# Mutations in a minibinder against a GIN domain-containing protein

The target was a GIN domain-containing protein from Gammaproteobacteria, possibly a single domain of it.

Target sequence: SNIQKRNIGAFTKIESSSGIEVILTKGNKEELGVVVGDQHYINEVKTVVSNGTLKISREGEWKFWNTWKNWKVKVYVSYVNLESIDVSSG

Starting 83-residue binder: QVEIKRRLIESDGAKLRIEVWSLNGNNPTFFLYEDDDDDDDEDVRFHIRFLNADHTEFEIRANGRTRRFRLTPDDDEEEEEED

Predicted complex (target, then binder):
Amino acid sequence: SNIQKRNIGAFTKIESSSGIEVILTKGNKEELGVVVGDQHYINEVKTVVSNGTLKISREGEWKFWNTWKNWKVKVYVSYVNLESIDVSSG
Amino acid sequence: QVEIKRRLIESDGAKLRIEVWSLNGNNPTFFLYEDDDDDDDEDVRFHIRFLNADHTEFEIRANGRTRRFRLTPDDDEEEEEED
């Protein structure tokens, strides 16, 4: 499947929502790529850096998708320096 | 890369799976996935705080409990602190 590379800013903190698998690897620069099982939903995966925090979340009707289909979402992240990660279930 | 250990952290039915695939004296690769069961109470949060620049020592706080983890080439150990 195709990885969608996205331009992001520098960050030292990550916030991630449930249902998204985040793969973190240290690198020389901050990079991000998104893989979804169904390309129709790629744009509902939000990856925004704000105030040094990378926020990874699902929007729209995705709140209920765990009860419907096994749509897998993976976000590959290269980080330079990482202080903390918040992972929420909901 | 050398796969070392998988960690399963559970709080209130939600499970945080952490996989570490490389500890060659270098930074680990983390796979973070929360396995959400069918419980409608979904306010569980896992907070991971890194304690060193190699990202091989970290704390995970969930539901009032803090667990400390240290990844080593020979042994991966879980340390718990009670609040």

The site centred on two target strands, Glu21 to Lys26 and Ser84 to Ser88, and their adjoining loops. Binder strand 3 paired with the first through backbone hydrogen bonds, and strand 4 with the second. All structures and outcomes here are model predictions, untested by experiment.

## Glutamate in place of Asp36, asparagine in place of Phe50

The binder's Asp36, in a loop, had no steady contact. Its Phe50, on strand 4, lay against target Leu82, Glu83 and Ile85 and bonded backbone to backbone with Glu83. With both mutations, the binder was predicted to grip far worse, and no reliable pose emerged. Small, polar asparagine probably suited that hydrophobic patch poorly, although its effect was not isolated.

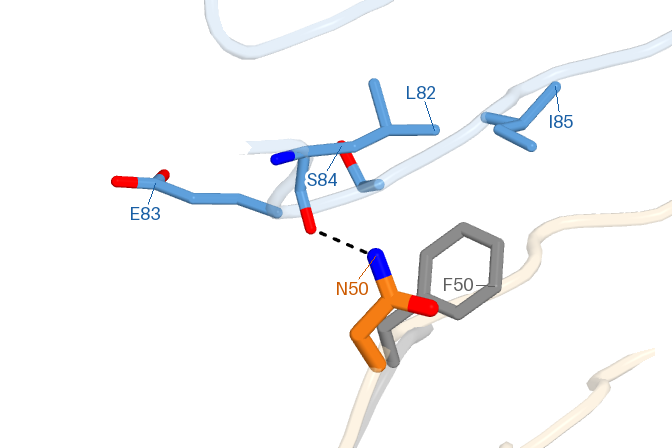
Asparagine in place of Phe50 near target Leu82, Glu83 and Ile85, with the old side chain gray, the new orange and target residues blue. Dashes in these pictures mark polar contacts in a single prediction; only those that persist from model to model count as bonds in the text.

## Leucine in place of Tyr33

Tyr33, on binder strand 3, rested against target Glu21. The leucine design was predicted to be indistinguishable from the running best. Leucine kept the contact, suggesting that the ring was dispensable, while binder Arg17 lost its salt bridge to Glu21.

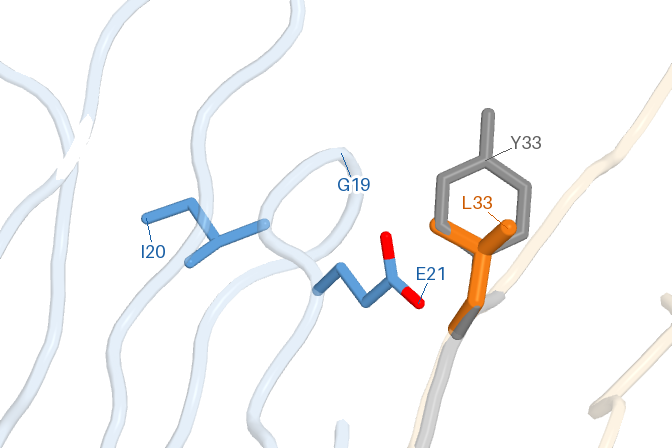
Leucine in place of Tyr33, with target Gly19, Ile20 and Glu21.

## Valine in place of Asp36

The binder's Asp36 made no lasting contact. The valine variant was expected to keep about the same affinity. Valine found no partner either, which may explain the tolerance, though binder Thr29 gained a hydrogen bond to target Thr25.

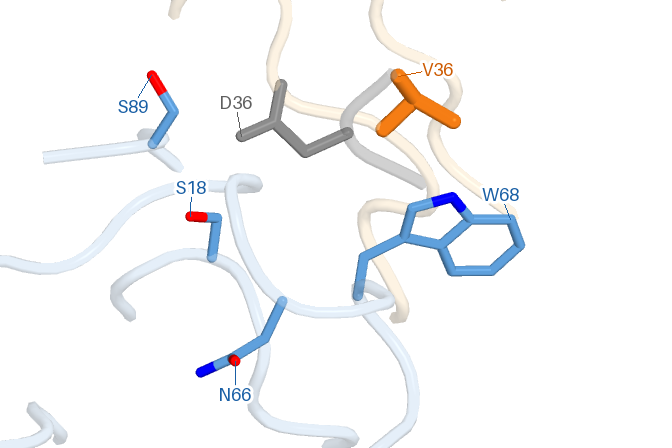
Valine in place of Asp36, with target Ser18, Asn66, Trp68 and Ser89.

## Aspartate in place of Glu42

Glu42, in a binder loop, only grazed target Ser89 and Gly90. With aspartate, the modelled grip was about the same. The shorter acid remained equally peripheral, and binder Arg17 again lost its salt bridge without evident cost.

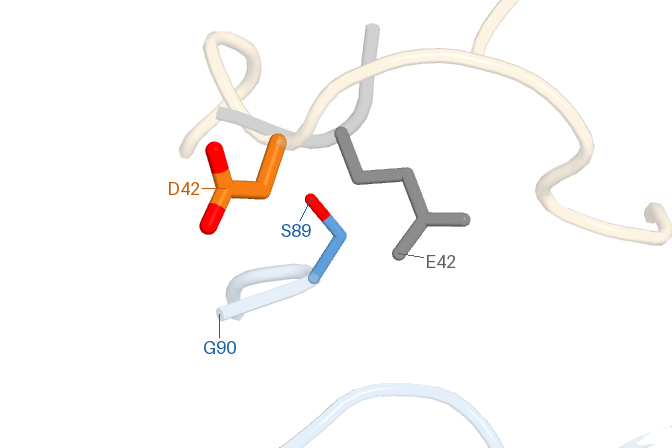
Aspartate in place of Glu42, with target Ser89 and Gly90.

## Histidine in place of Phe50

The binder's Phe50 covered target Leu82, Glu83 and Ile85. The histidine design was predicted to be far looser than the running best and had no dependable pose. Histidine is aromatic but smaller and more polar, so this patch apparently needed a large hydrophobic ring.

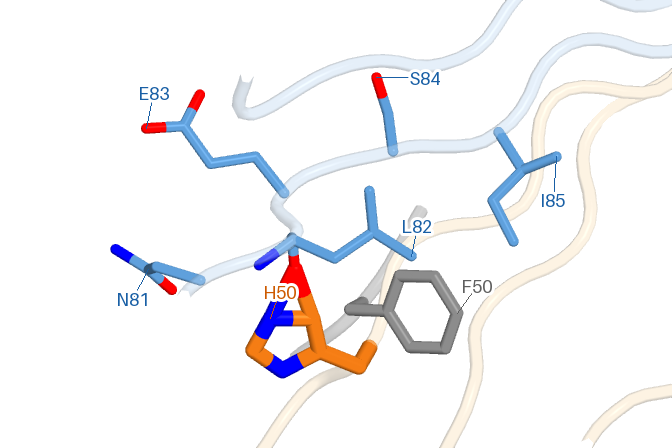
Histidine in place of Phe50, with target Asn81 through Ile85.

## Isoleucine in place of Thr29

Thr29, on binder strand 3, brushed target Ile23, Leu24 and Thr25. The isoleucine variant was expected to gain affinity and became the running best. Its own contacts stayed faint, but binder Leu16 gained packing against target Ser88 and Ser89, while binder Arg17 lost its salt bridge. Isoleucine favors strands and may have helped indirectly.

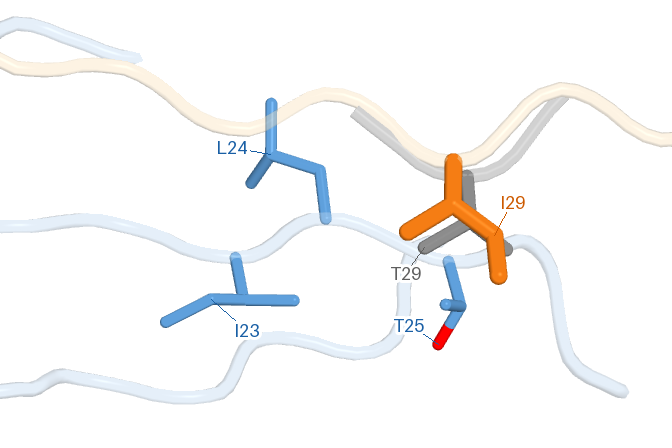
Isoleucine in place of Thr29, with target Ile23, Leu24 and Thr25.

## Aspartate in place of Asn27, tryptophan in place of Phe30

The binder's loop residue Asn27 now had no steady contact. Its Phe30, on strand 3, met target Leu24 through packing and backbone hydrogen bonding. With both mutations, the predicted grip was far worse. Asp27 remained unengaged, while Trp30 lost Leu24 and only skimmed target Val22 and Ile23. The larger ring may have disturbed strand pairing, but aspartate could have contributed.

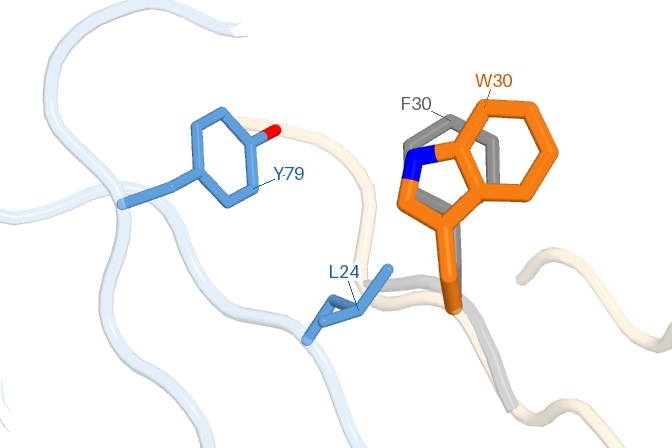
Tryptophan in place of Phe30, with target Leu24 and Tyr79.

## Tryptophan in place of Phe30

This design changed only the binder's Phe30, the partner of target Leu24. It was modelled as looser than the running best. Trp30 kept both Leu24 interactions, and binder Tyr33 and Glu34 gained contacts around target Gly19. However, binder Leu16 left target Ser88 and Ser89, and binder Leu32 left target Val22, suggesting that the extra bulk strained the fit elsewhere.

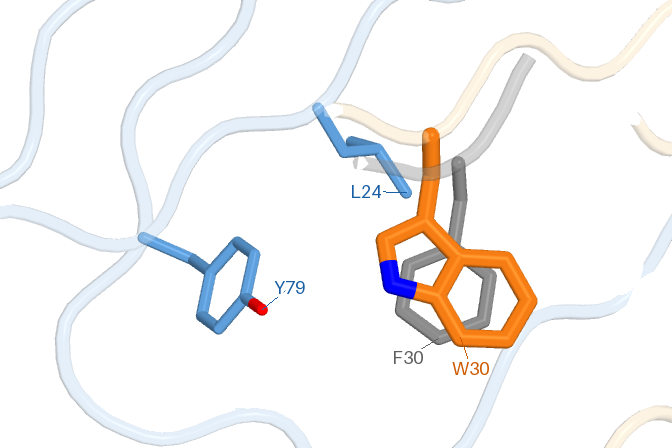
Tryptophan in place of Phe30, beside target Leu24 and Tyr79.

## Alanine in place of Leu16, serine in place of Ile48

Leu16, on binder strand 2, lay against target Val87, Ser88 and Ser89. Ile48, on strand 4, packed and paired with target Ile85. The variant was expected to lose much affinity, and no reliable pose was found. Both mutations removed hydrophobic bulk, so either could have been responsible.

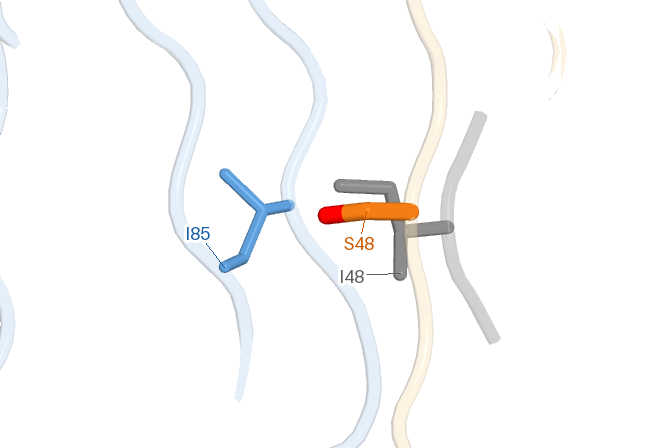
Serine in place of Ile48, with target Ile85.

## Tryptophan in place of Phe30, tyrosine in place of Phe50

The binder's Phe30 engaged target Leu24, and its Phe50 covered target Leu82, Glu83 and Ile85. With both mutations, the computed grip was far worse. Tyr50 kept most of its contacts, but the pose shifted: Trp30 moved to target Glu21 and Ile23, and binder Phe31 paired with target Val22. The strand had apparently slipped, and tyrosine's share of the loss was unresolved.

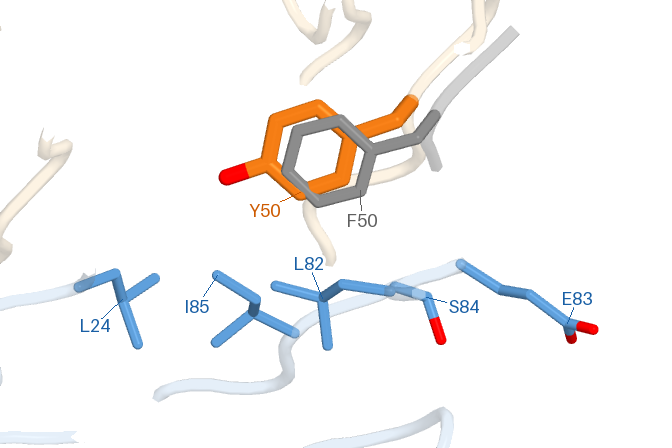
Tyrosine in place of Phe50, with target Leu24 and Leu82 through Ile85.

## Serine in place of Asp36

The binder's Asp36 still lacked a steady partner. The serine design was predicted to be comparable to the running best. Serine only brushed target Gly19 and Trp62, probably too lightly to matter, and binder Glu34 lost contact with target Ser18.

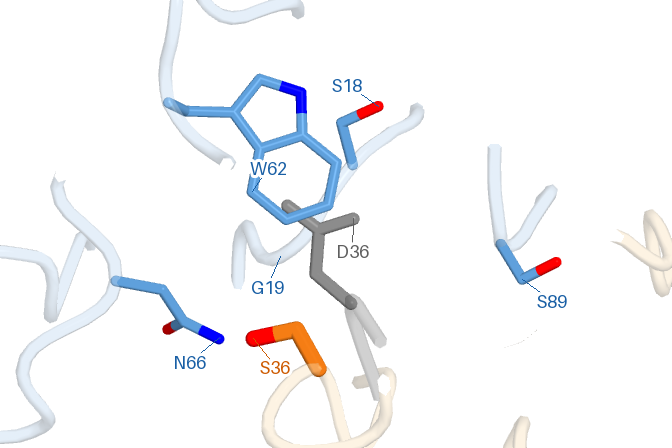
Serine in place of Asp36, with target Ser18, Gly19, Trp62 and Ser89.

## Tryptophan in place of Asp37

Asp37, in the same binder loop, had no lasting contact. The tryptophan variant was expected to lose affinity. The ring found no partner, while binder Leu16 and Leu32 lost some packing. The contacts did not explain how the loop caused this.

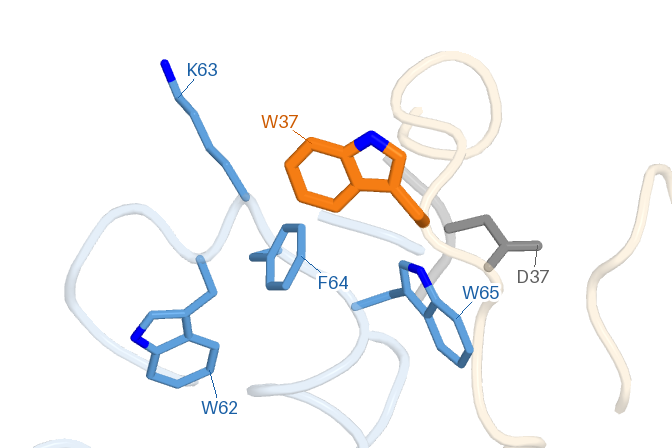
Tryptophan in place of Asp37, with target Trp62 through Trp65.

## Glutamate in place of Asp36, tyrosine in place of Asp38

Neither binder loop aspartate touched the target steadily. With both mutations, the binder was predicted to grip better and became the running best. Glu36 formed a salt bridge with target Lys72, whereas Tyr38 made no steady contact. Binder Leu32 left target Leu24, and binder Glu34 lost a hydrogen bond to target Gly19. Glutamate's longer reach plausibly helped, although neither mutation was tried alone.

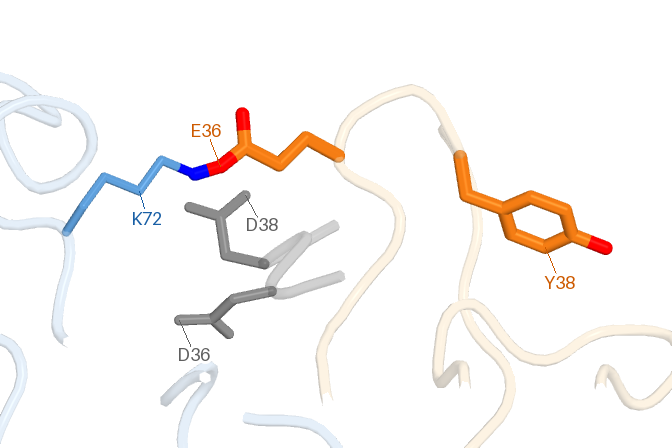
Glutamate in place of Asp36 and tyrosine in place of Asp38, with target Lys72 and the old binder laid onto the new pose.

## Tryptophan in place of Phe30, alongside Glu36 and Tyr38

The binder's Phe30 still packed and paired with target Leu24. The tryptophan design was modelled as far looser than the running best. The pose shifted, with Trp30 on target Ile23 and binder Ile29 taking over the backbone bond to Leu24. Again, the larger ring seemed hard to accommodate.

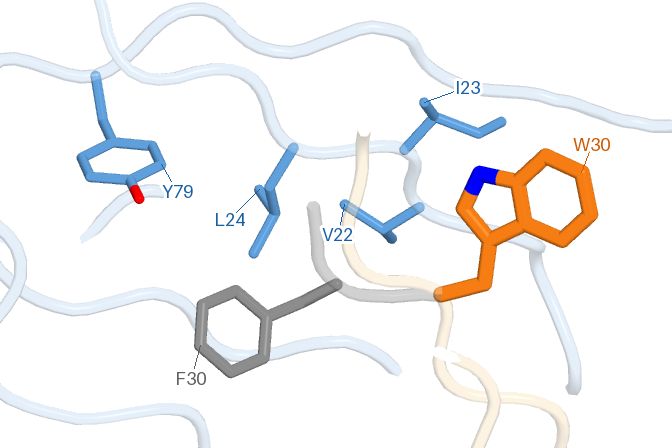
Tryptophan in place of Phe30, with target Val22, Ile23, Leu24 and Tyr79.

## Asparagine in place of both Leu32 and Phe46

Leu32, on binder strand 3, paired with target Val22 and packed against Val22 and Ile85. Phe46, on strand 4, paired with target Val87. The variant was expected to lose much affinity and gave no dependable pose. Asparagine is polar and a poor strand former, so either mutation could have undermined the pairing.

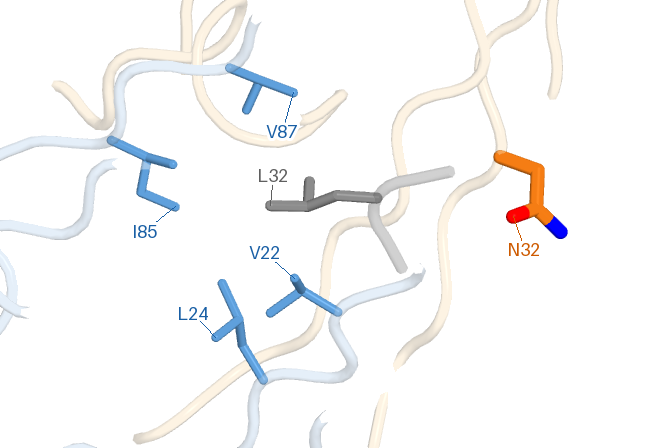
Asparagine in place of Leu32, laid onto the earlier design's pose, with target Val22, Leu24, Ile85 and Val87.

## Leucine in place of Glu34, asparagine in place of His47

Glu34, on binder strand 3, touched target Gly19 and Ser89 and hydrogen-bonded to the Gly90 backbone. His47, on strand 4, packed against and hydrogen-bonded to target Asp86. With both mutations, the predicted grip was worse. Asn47 kept those interactions and added a hydrogen bond to target Ile85, whereas Leu34 retained only Gly19. Losing glutamate's hydrogen bond was a plausible cause, though not an isolated one.

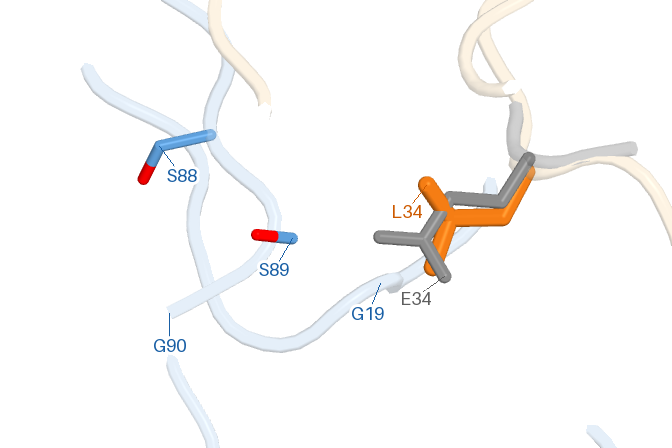
Leucine in place of Glu34, with target Gly19, Ser88, Ser89 and Gly90.

## Asparagine in place of Glu42, valine in place of Ile48

The binder's Glu42 grazed target Ser89, and its Ile48 packed and paired with target Ile85. This design was predicted to be far looser than the running best. Asn42 stayed peripheral and Val48 kept its contacts. Nearby binder residues gained contacts with target Asp86 and Val87, but the Lys72 salt bridge and some leucine packing disappeared. Smaller valine may have loosened the fit, though the contacts did not single out either mutation.

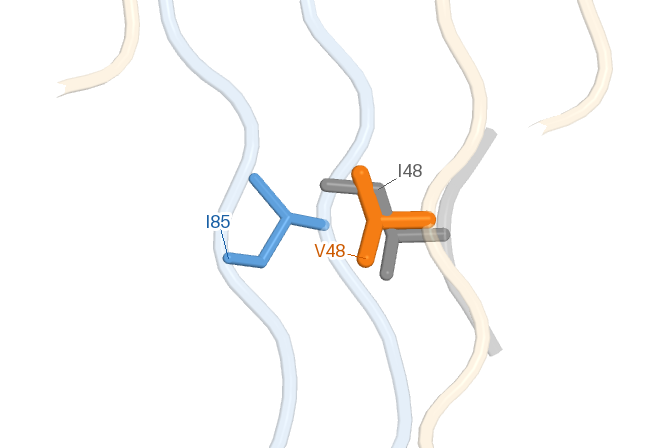
Valine in place of Ile48, with target Ile85.

## What the target wants from a binder

The best design carried isoleucine in place of Thr29, glutamate in place of Asp36 and tyrosine in place of Asp38. It was predicted to bind far better than the start, with a confidently modelled interface.

Final sequence: QVEIKRRLIESDGAKLRIEVWSLNGNNPIFFLYEDEDYDDDEDVRFHIRFLNADHTEFEIRANGRTRRFRLTPDDDEEEEEED

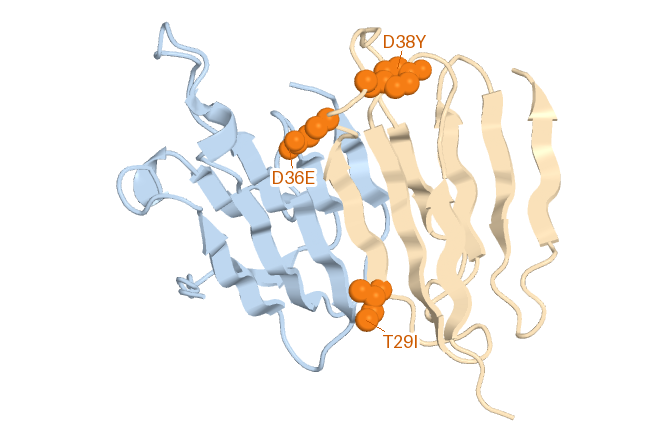
The final complex, with the target pale blue, the binder pale orange and side chains differing from the start as orange spheres.

The predictions favored two paired strands with hydrophobic side chains: binder Phe30 and Leu32 along target Leu24 and Val22, and binder Phe46, Ile48 and Phe50 along target Val87, Ile85 and Glu83. Single mutations supported phenylalanine at 30 and 50, while the evidence for Leu16, Leu32, Phe46 and Ile48 came from double mutations.

At the edges, they favored binder Ile29, which finally packed against target Thr25, and retained hydrogen bonds from binder Glu34 and His47 to target Gly90 and Asp86. Binder Glu36, introduced together with Tyr38, complemented target Lys72. Binder positions 33, 36 and 42 tolerated the single mutations tried.

The predictions argued against tryptophan at binder positions 30 and 37, and against smaller or more polar side chains in the hydrophobic centre of the interface.